Editing a nanobody against a rhodanese-like protein

The target is a rhodanese-like domain-containing protein from Bacillota.

Target sequence: MGIFSNLFNRTDINTAVEEYRNNPGAYLIDVRTGPEYEAGHIEGSINVPLHSIHFIVNHVRDIEAPLYVYCQSGARSGQATSMIKEMGFKNVKNIGGVNRYKGTLVR

Starting nanobody, numbered sequentially: QVQLVESGGGLVQPGGSLRLSCAASGFTSSIISMGWYRQAPGKQRELVARFFTIDITIYADSVKGRFTISGDNAKNTVYLQMNSLKPEDTAVYYCNALELVLGPNVSLKSYWGQGTQVTVSS

Folding the sequences together gives this model.
């Protein structure tokens, strides 16, 4: 990584969701609250609220699986990414906030 | 004060077995997971197996079918049964516990044991 690593460290959410859709082994994780998720979320995402993040293991047992993590504005997804890595998952990407997602949300 | 105490490490020949134990003491809050990591010389620490209090277990691919983690939630103790040991399993094995800390900022607090040496050598 060159001198731009801090500026370009995180994948844009729109690009990241396309990556997820082209990778059948990947998971898209919405760490917002249940009510936020029910109000609209990215299609295919699994809701694992930050305050109960360890419940991710109900959905994902393979520590090598690519995990794409988003929240509303980006703050919670950064925290979640660190916590999920702490549990031993190897392939975790913070893709930021759904507020920057240009695609259609589902209910 | 939370403390993790490992036991059961040692020297074993290839194909042999060892059983590691890790007991947590001083817990006053919510531990949601306990597990084992290992670190060989010159390598990064890696997850071996992790037990969650919701009765779900995850394993590194390199140990599936050979290692079995189990737990006793009442005693805050986790065990690692290691069978069919290989020279590649040689490492210091560390017990880890995770506490879910709820508040304005949700976080995981990590506790580590001192490590126990496992050496697999012919």

All structures and binding effects here are computed, and none has been tested experimentally.

Does predicted binding rise when the starting nanobody, our first template, takes Arg50→Trp and Ile56→Trp? Result: No, it falls sharply. In the template's CDR2, Arg50 packs against target Met87 and hydrogen-bonds to its backbone, while Ile56 meets target Val57, Asn58 and Arg61. The variant finds no reliable binding position, perhaps because the bulky rings fit poorly.

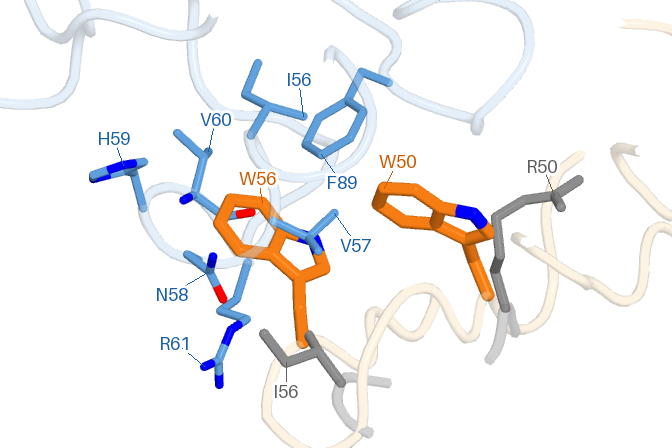
Arg50→Trp and Ile56→Trp overlaid on the template's pose near target Val57, Asn58 and Arg61, with old side chains gray, new ones orange and target residues blue. Only one of the repeated predictions is pictured each time, with dashes for its possible hydrogen bonds; the text follows the consensus of the predictions, so the two can differ.

Should Ile54→Tyr with Leu102→Phe go into affinity maturation? Result: No; the pair is predicted to undermine binding severely. Ile54 in CDR2 rests on target Phe55 and Val57, and Leu102 in CDR3 on target His51. With both enlarged to aromatics, the model cannot place the binder confidently, and either edit could be responsible.

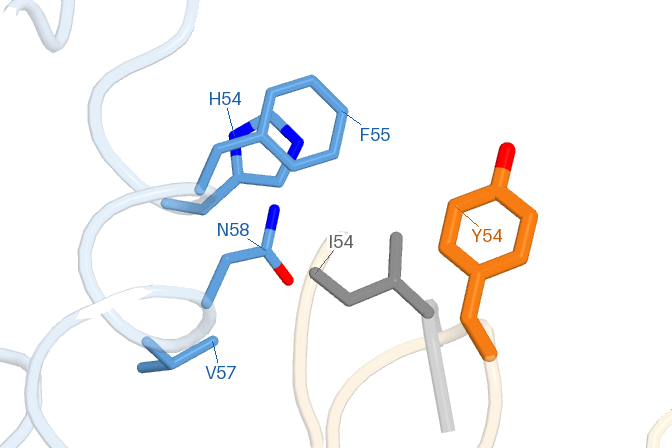
Ile54→Tyr beside target His54, Phe55, Val57 and Asn58.

What is the verdict on Leu108→Tyr? Result: Strongly detrimental, as modeled. This CDR3 leucine lies against target Met83 and Met87, and the tyrosine variant has no dependable pose. A hydroxyl may be unwelcome on that greasy surface.

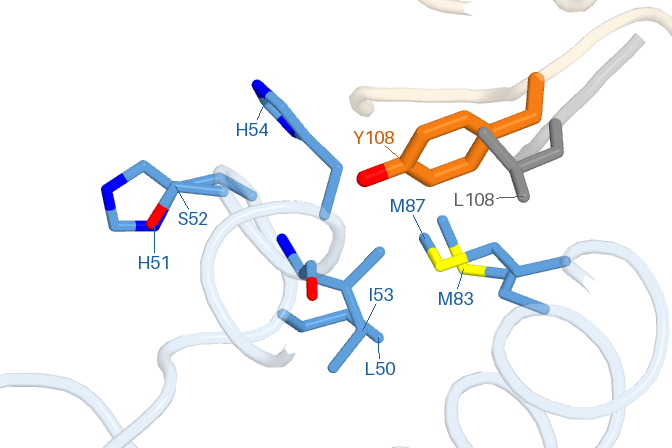
Leu108→Tyr overlaid on the template's pose near target Met83 and Met87.

Do Ile32→Val and Ile56→Pro make the binder hold the target better? Result: No, predicted binding is far worse. Ile32 in CDR1 touches target His54, and Ile56 sits by target Val57, Asn58 and Arg61. The variant's placement becomes uncertain, so its contacts cannot be read.

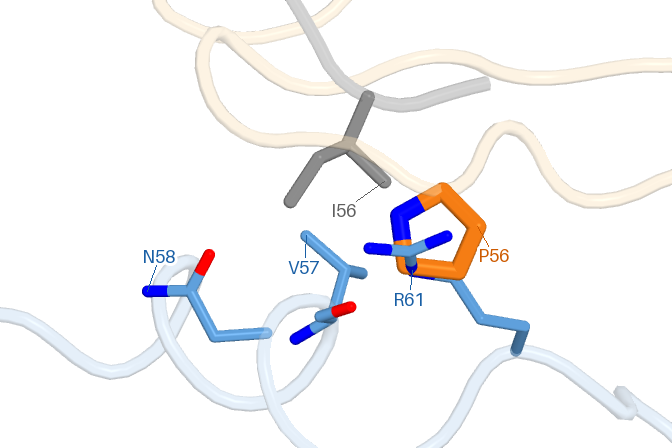
Ile56→Pro overlaid on the template's pose near target Val57, Asn58 and Arg61.

Is Ile32→Val alone better, worse or a tie? Result: Better in prediction, and it joins the template. Valine, one carbon smaller, still touches target His54, so the contacts leave the gain unexplained. This points to Pro56 as the trouble in the previous step, possibly because proline constrains the backbone.

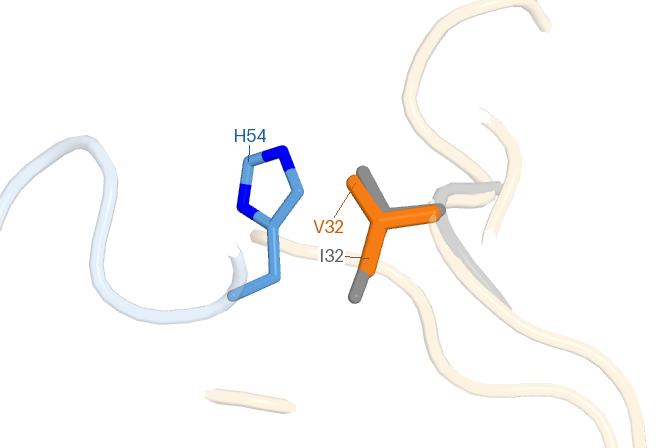
Ile32→Val beside target His54.

What does Leu108→His do to target engagement? Result: Engagement is predicted to be much weaker. Leucine's packing on target Met83 and Met87 gives way to an unsettled pose. As with tyrosine, a ring bearing polar atoms seems ill suited to the methionines.

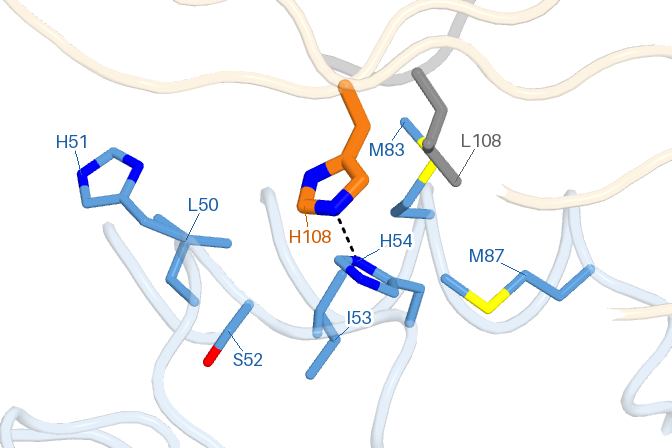
Leu108→His near target Ile53, Met83 and Met87.

Does binding rise after Ile56→Trp, Ile58→Asp and Leu108→Trp? Result: No, it drops steeply in the model, which yields no trustworthy complex. Ile58 in CDR2 normally packs against target Arg61 and Ile63. Aspartate might pair with that arginine, but it sacrifices hydrophobic surface and brings negative charge near target Asp62. The two tryptophans could also be to blame.

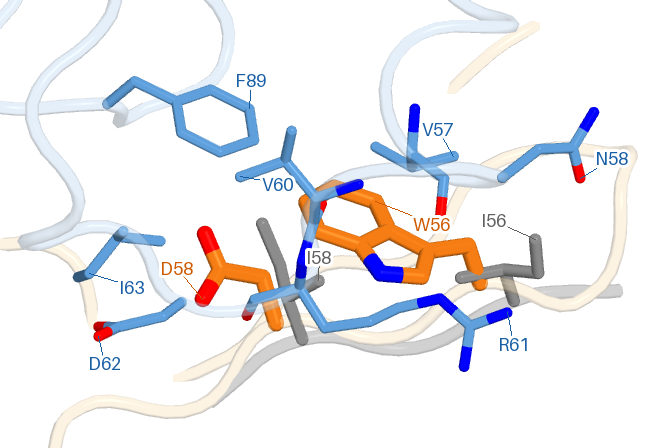
Ile56→Trp and Ile58→Asp overlaid on the template's pose near target Val57, Arg61, Asp62 and Ile63.

Should Leu108→Phe be carried forward? Result: Yes; it is predicted to boost binding and enters the template. The ring keeps target Met83 and Met87 and also reaches target Glu86. Elsewhere, binder Asn105 gains a hydrogen bond to target Gln79, while binder Ser110 loses one to target Glu86. Phenylalanine plausibly succeeds by covering more surface without the polar atoms of tyrosine or histidine.

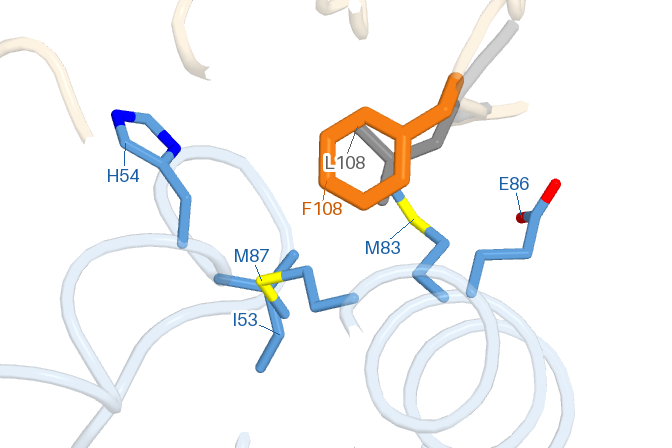
Leu108→Phe among target Ile53, Met83, Glu86 and Met87.

What is the verdict on Leu98→Ile with Leu102→Phe? Result: Highly detrimental in the prediction. These CDR3 positions still touch target Met87 and His51, respectively, so the contacts do not account for the loss. Phe102 has now appeared in two poor variants, though never alone.

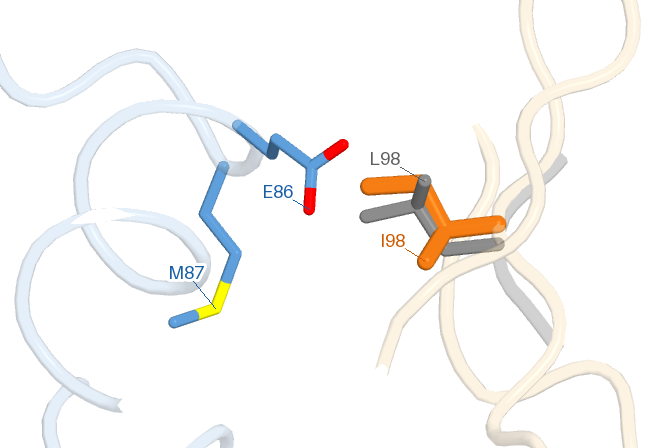
Leu98→Ile beside target Glu86 and Met87.

Do Val32→Tyr and Phe52→Leu improve the binder's grip? Result: No, modeled binding is much worse. Phe52 in CDR2 spans target His54, Val57 and Met87, and Val32 also meets that histidine. No convincing pose emerges with the edits. Leucine may cover too little, or tyrosine may crowd the site.

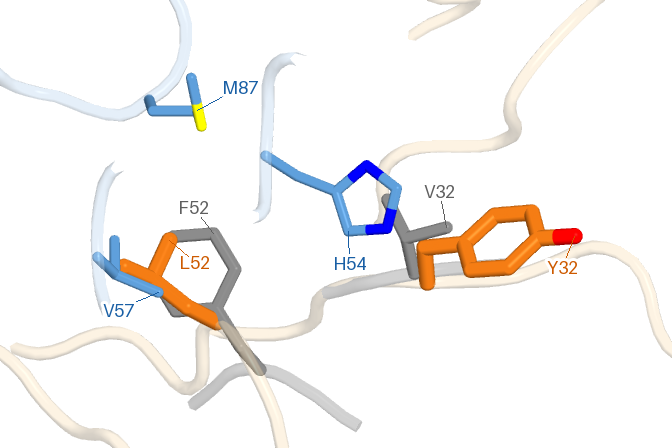
Val32→Tyr and Phe52→Leu overlaid on the template's pose near target His54, Val57 and Met87.

Is Ser107→Arg better, worse or a tie? Result: A predicted tie, so the template keeps serine. Both side chains only graze target Met83 from CDR3, and the added charge finds no evident partner.

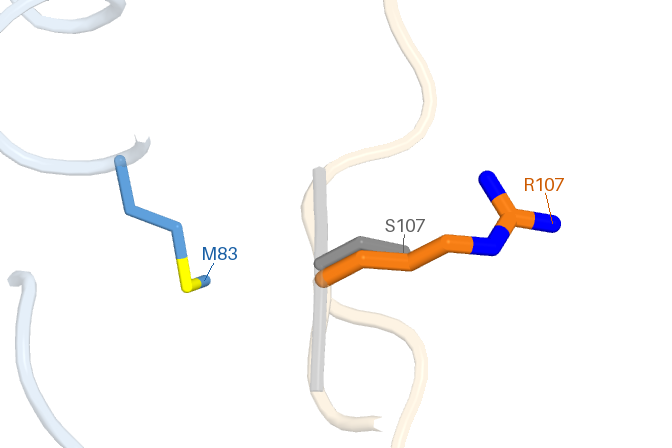
Ser107→Arg near target Met83.

How do Tyr59→Val and Ser107→Gly affect engagement? Result: Probably weaker engagement. Position 59 in CDR2 loses its light touch on target Ile63, while Gly107 still brushes target Met83. Binder Ile54 also loses its packing on target Val57, and binder Val106 its backbone hydrogen bond to target Gln79. Peripheral edits can apparently disturb other contacts.

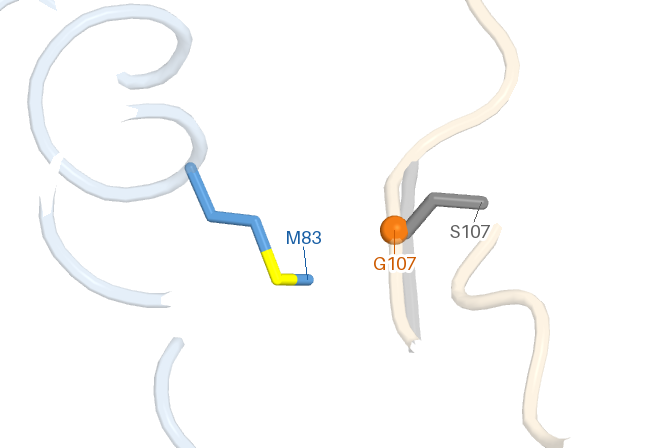
Ser107→Gly near target Met83.

Does binding rise after Asp55→Gly with Ser107→Arg? Result: Yes, it rises in the model, and both join the template. Position 55 in CDR2 makes no lasting target contact before or after, while Arg107 skims target Gln79 as well as Met83. Since arginine alone tied, the gain likely comes from glycine or the combination. Glycine may ease the loop's turn.

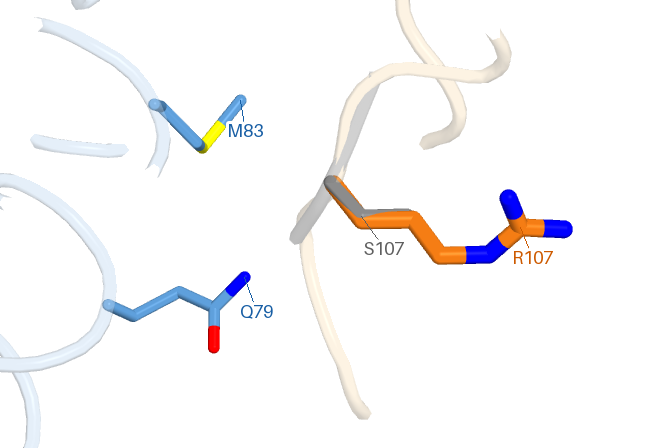
Ser107→Arg near target Gln79 and Met83.

Should Ile56→Val be adopted? Result: It is optional; predicted binding is about unchanged, and isoleucine stays. Both residues pack against target Val57 and Arg61, suggesting that the extra carbon contributes little.

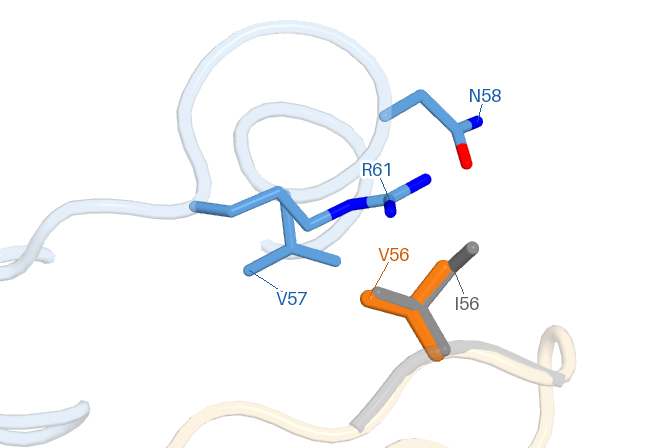
Ile56→Val beside target Val57, Asn58 and Arg61.

What is the verdict on Ser29→Phe, Glu99→Lys and Lys109→Asp? Result: Beneficial in the prediction, and the template takes all three. Neither position 29 in CDR1 nor the two CDR3 positions touch the target consistently, before or after. An effect on loop shape is possible, but the contacts offer no explanation and no single edit can be credited.

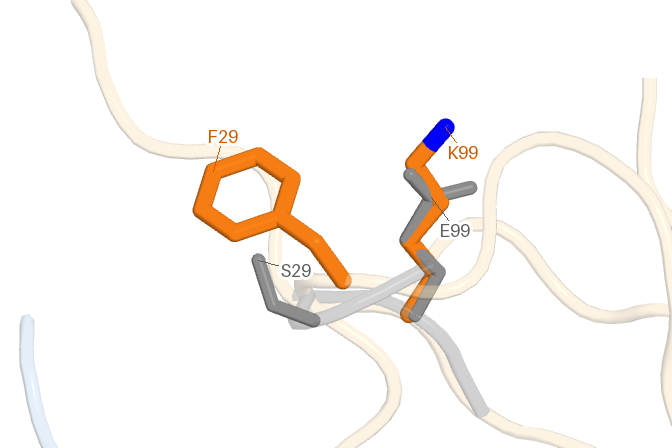
Ser29→Phe and Glu99→Lys, with no target residue close enough to draw.

Do Arg107→Asn and Phe108→Ile make the binder bind better? Result: No, it is expected to bind far worse. In the current template, Phe108 covers target Ile53, Met83, Glu86 and Met87, whereas isoleucine retains only the methionines. Asn107 also loses a faint contact with target Gln79. The reduced packing at 108 is a plausible cause, though this step does not isolate it.

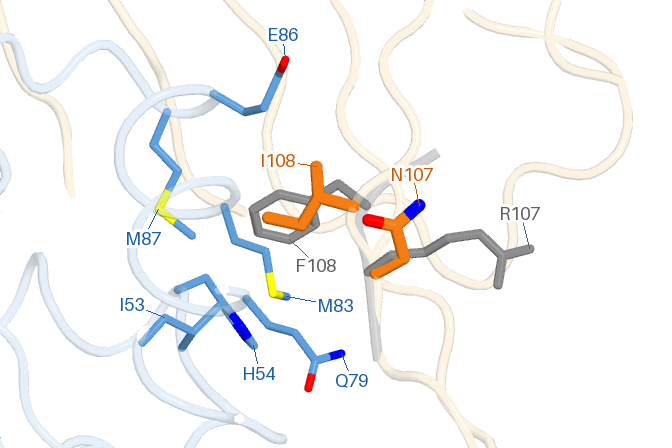
Arg107→Asn and Phe108→Ile near target Ile53, Gln79, Met83, Glu86 and Met87.

Is the variant with Arg50→Gln, Asn105→Ser and Arg107→Lys better, worse or a tie? Result: Much worse, as computed. The shorter Gln50 loses the hydrogen bond to target Met87's backbone and hardly reaches that residue. In CDR3, Ser105 gives up a slight contact with target Gln79, while Lys107 keeps arginine's light contacts. Binder Phe52 also comes off target His54. Losing Arg50 may matter most, but the edits cannot be separated.

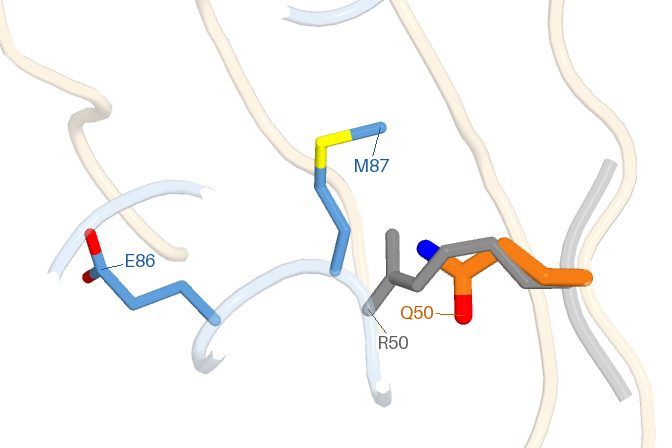
Arg50→Gln near target Glu86 and Met87.

What do Arg50→Lys, Asn105→His and Phe108→Trp mean for engagement? Result: Probably much weaker engagement. Lys50 keeps the positive charge but loses the backbone hydrogen bond, only grazing target Glu86 and Met87. His105 brushes target Gln79 as asparagine did. Trp108 adds packing on target His54 and a hydrogen bond to target Met83's backbone, so extra contacts at one position do not ensure a better design.

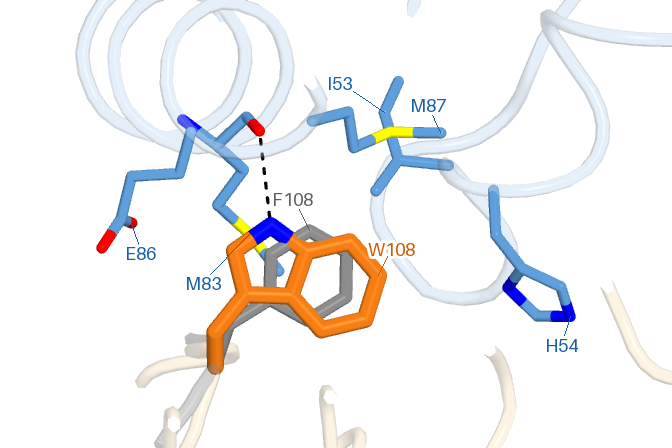
Phe108→Trp among target Ile53, His54, Met83, Glu86 and Met87.

The best design carries Ser29→Phe, Ile32→Val, Asp55→Gly, Glu99→Lys, Ser107→Arg, Leu108→Phe and Lys109→Asp. It has a confidently modeled interface and is predicted to bind far better than the start.

Final sequence: QVQLVESGGGLVQPGGSLRLSCAASGFTFSIVSMGWYRQAPGKQRELVARFFTIGITIYADSVKGRFTISGDNAKNTVYLQMNSLKPEDTAVYYCNALKLVLGPNVRFDSYWGQGTQVTVSS

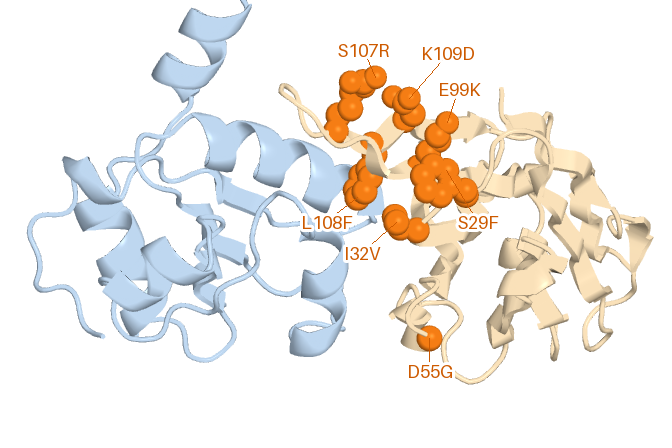
The final complex, with the target pale blue, the binder pale orange and the changed side chains as orange spheres.

The predictions favor hydrophobic coverage of target Met83 and Met87. Binder Phe52, Leu98 and Phe108 gather around Met87, and binder Val106 packs on target Leu50 and Met83. Position 108 does best with a wholly nonpolar aromatic ring. Polar anchors accompany this packing: binder Arg50 and framework Tyr37 hydrogen-bond to the backbones of target Met87 and Glu86, respectively, and the backbone of Val106 bonds to target Gln79.

Around that center, the models favor aliphatic binder residues: Val32 on target His54, Ile54 on target Phe55, Leu102 on target His51, isoleucine or valine at 56 on target Val57 and Arg61, and Leu47 and Ile58 on target Ile63. They argue against tyrosine or histidine at 108 and proline at 56. They also caution against replacing Arg50 or putting aromatics at 32, 54, 56 or 102, although those changes were tried only alongside other edits.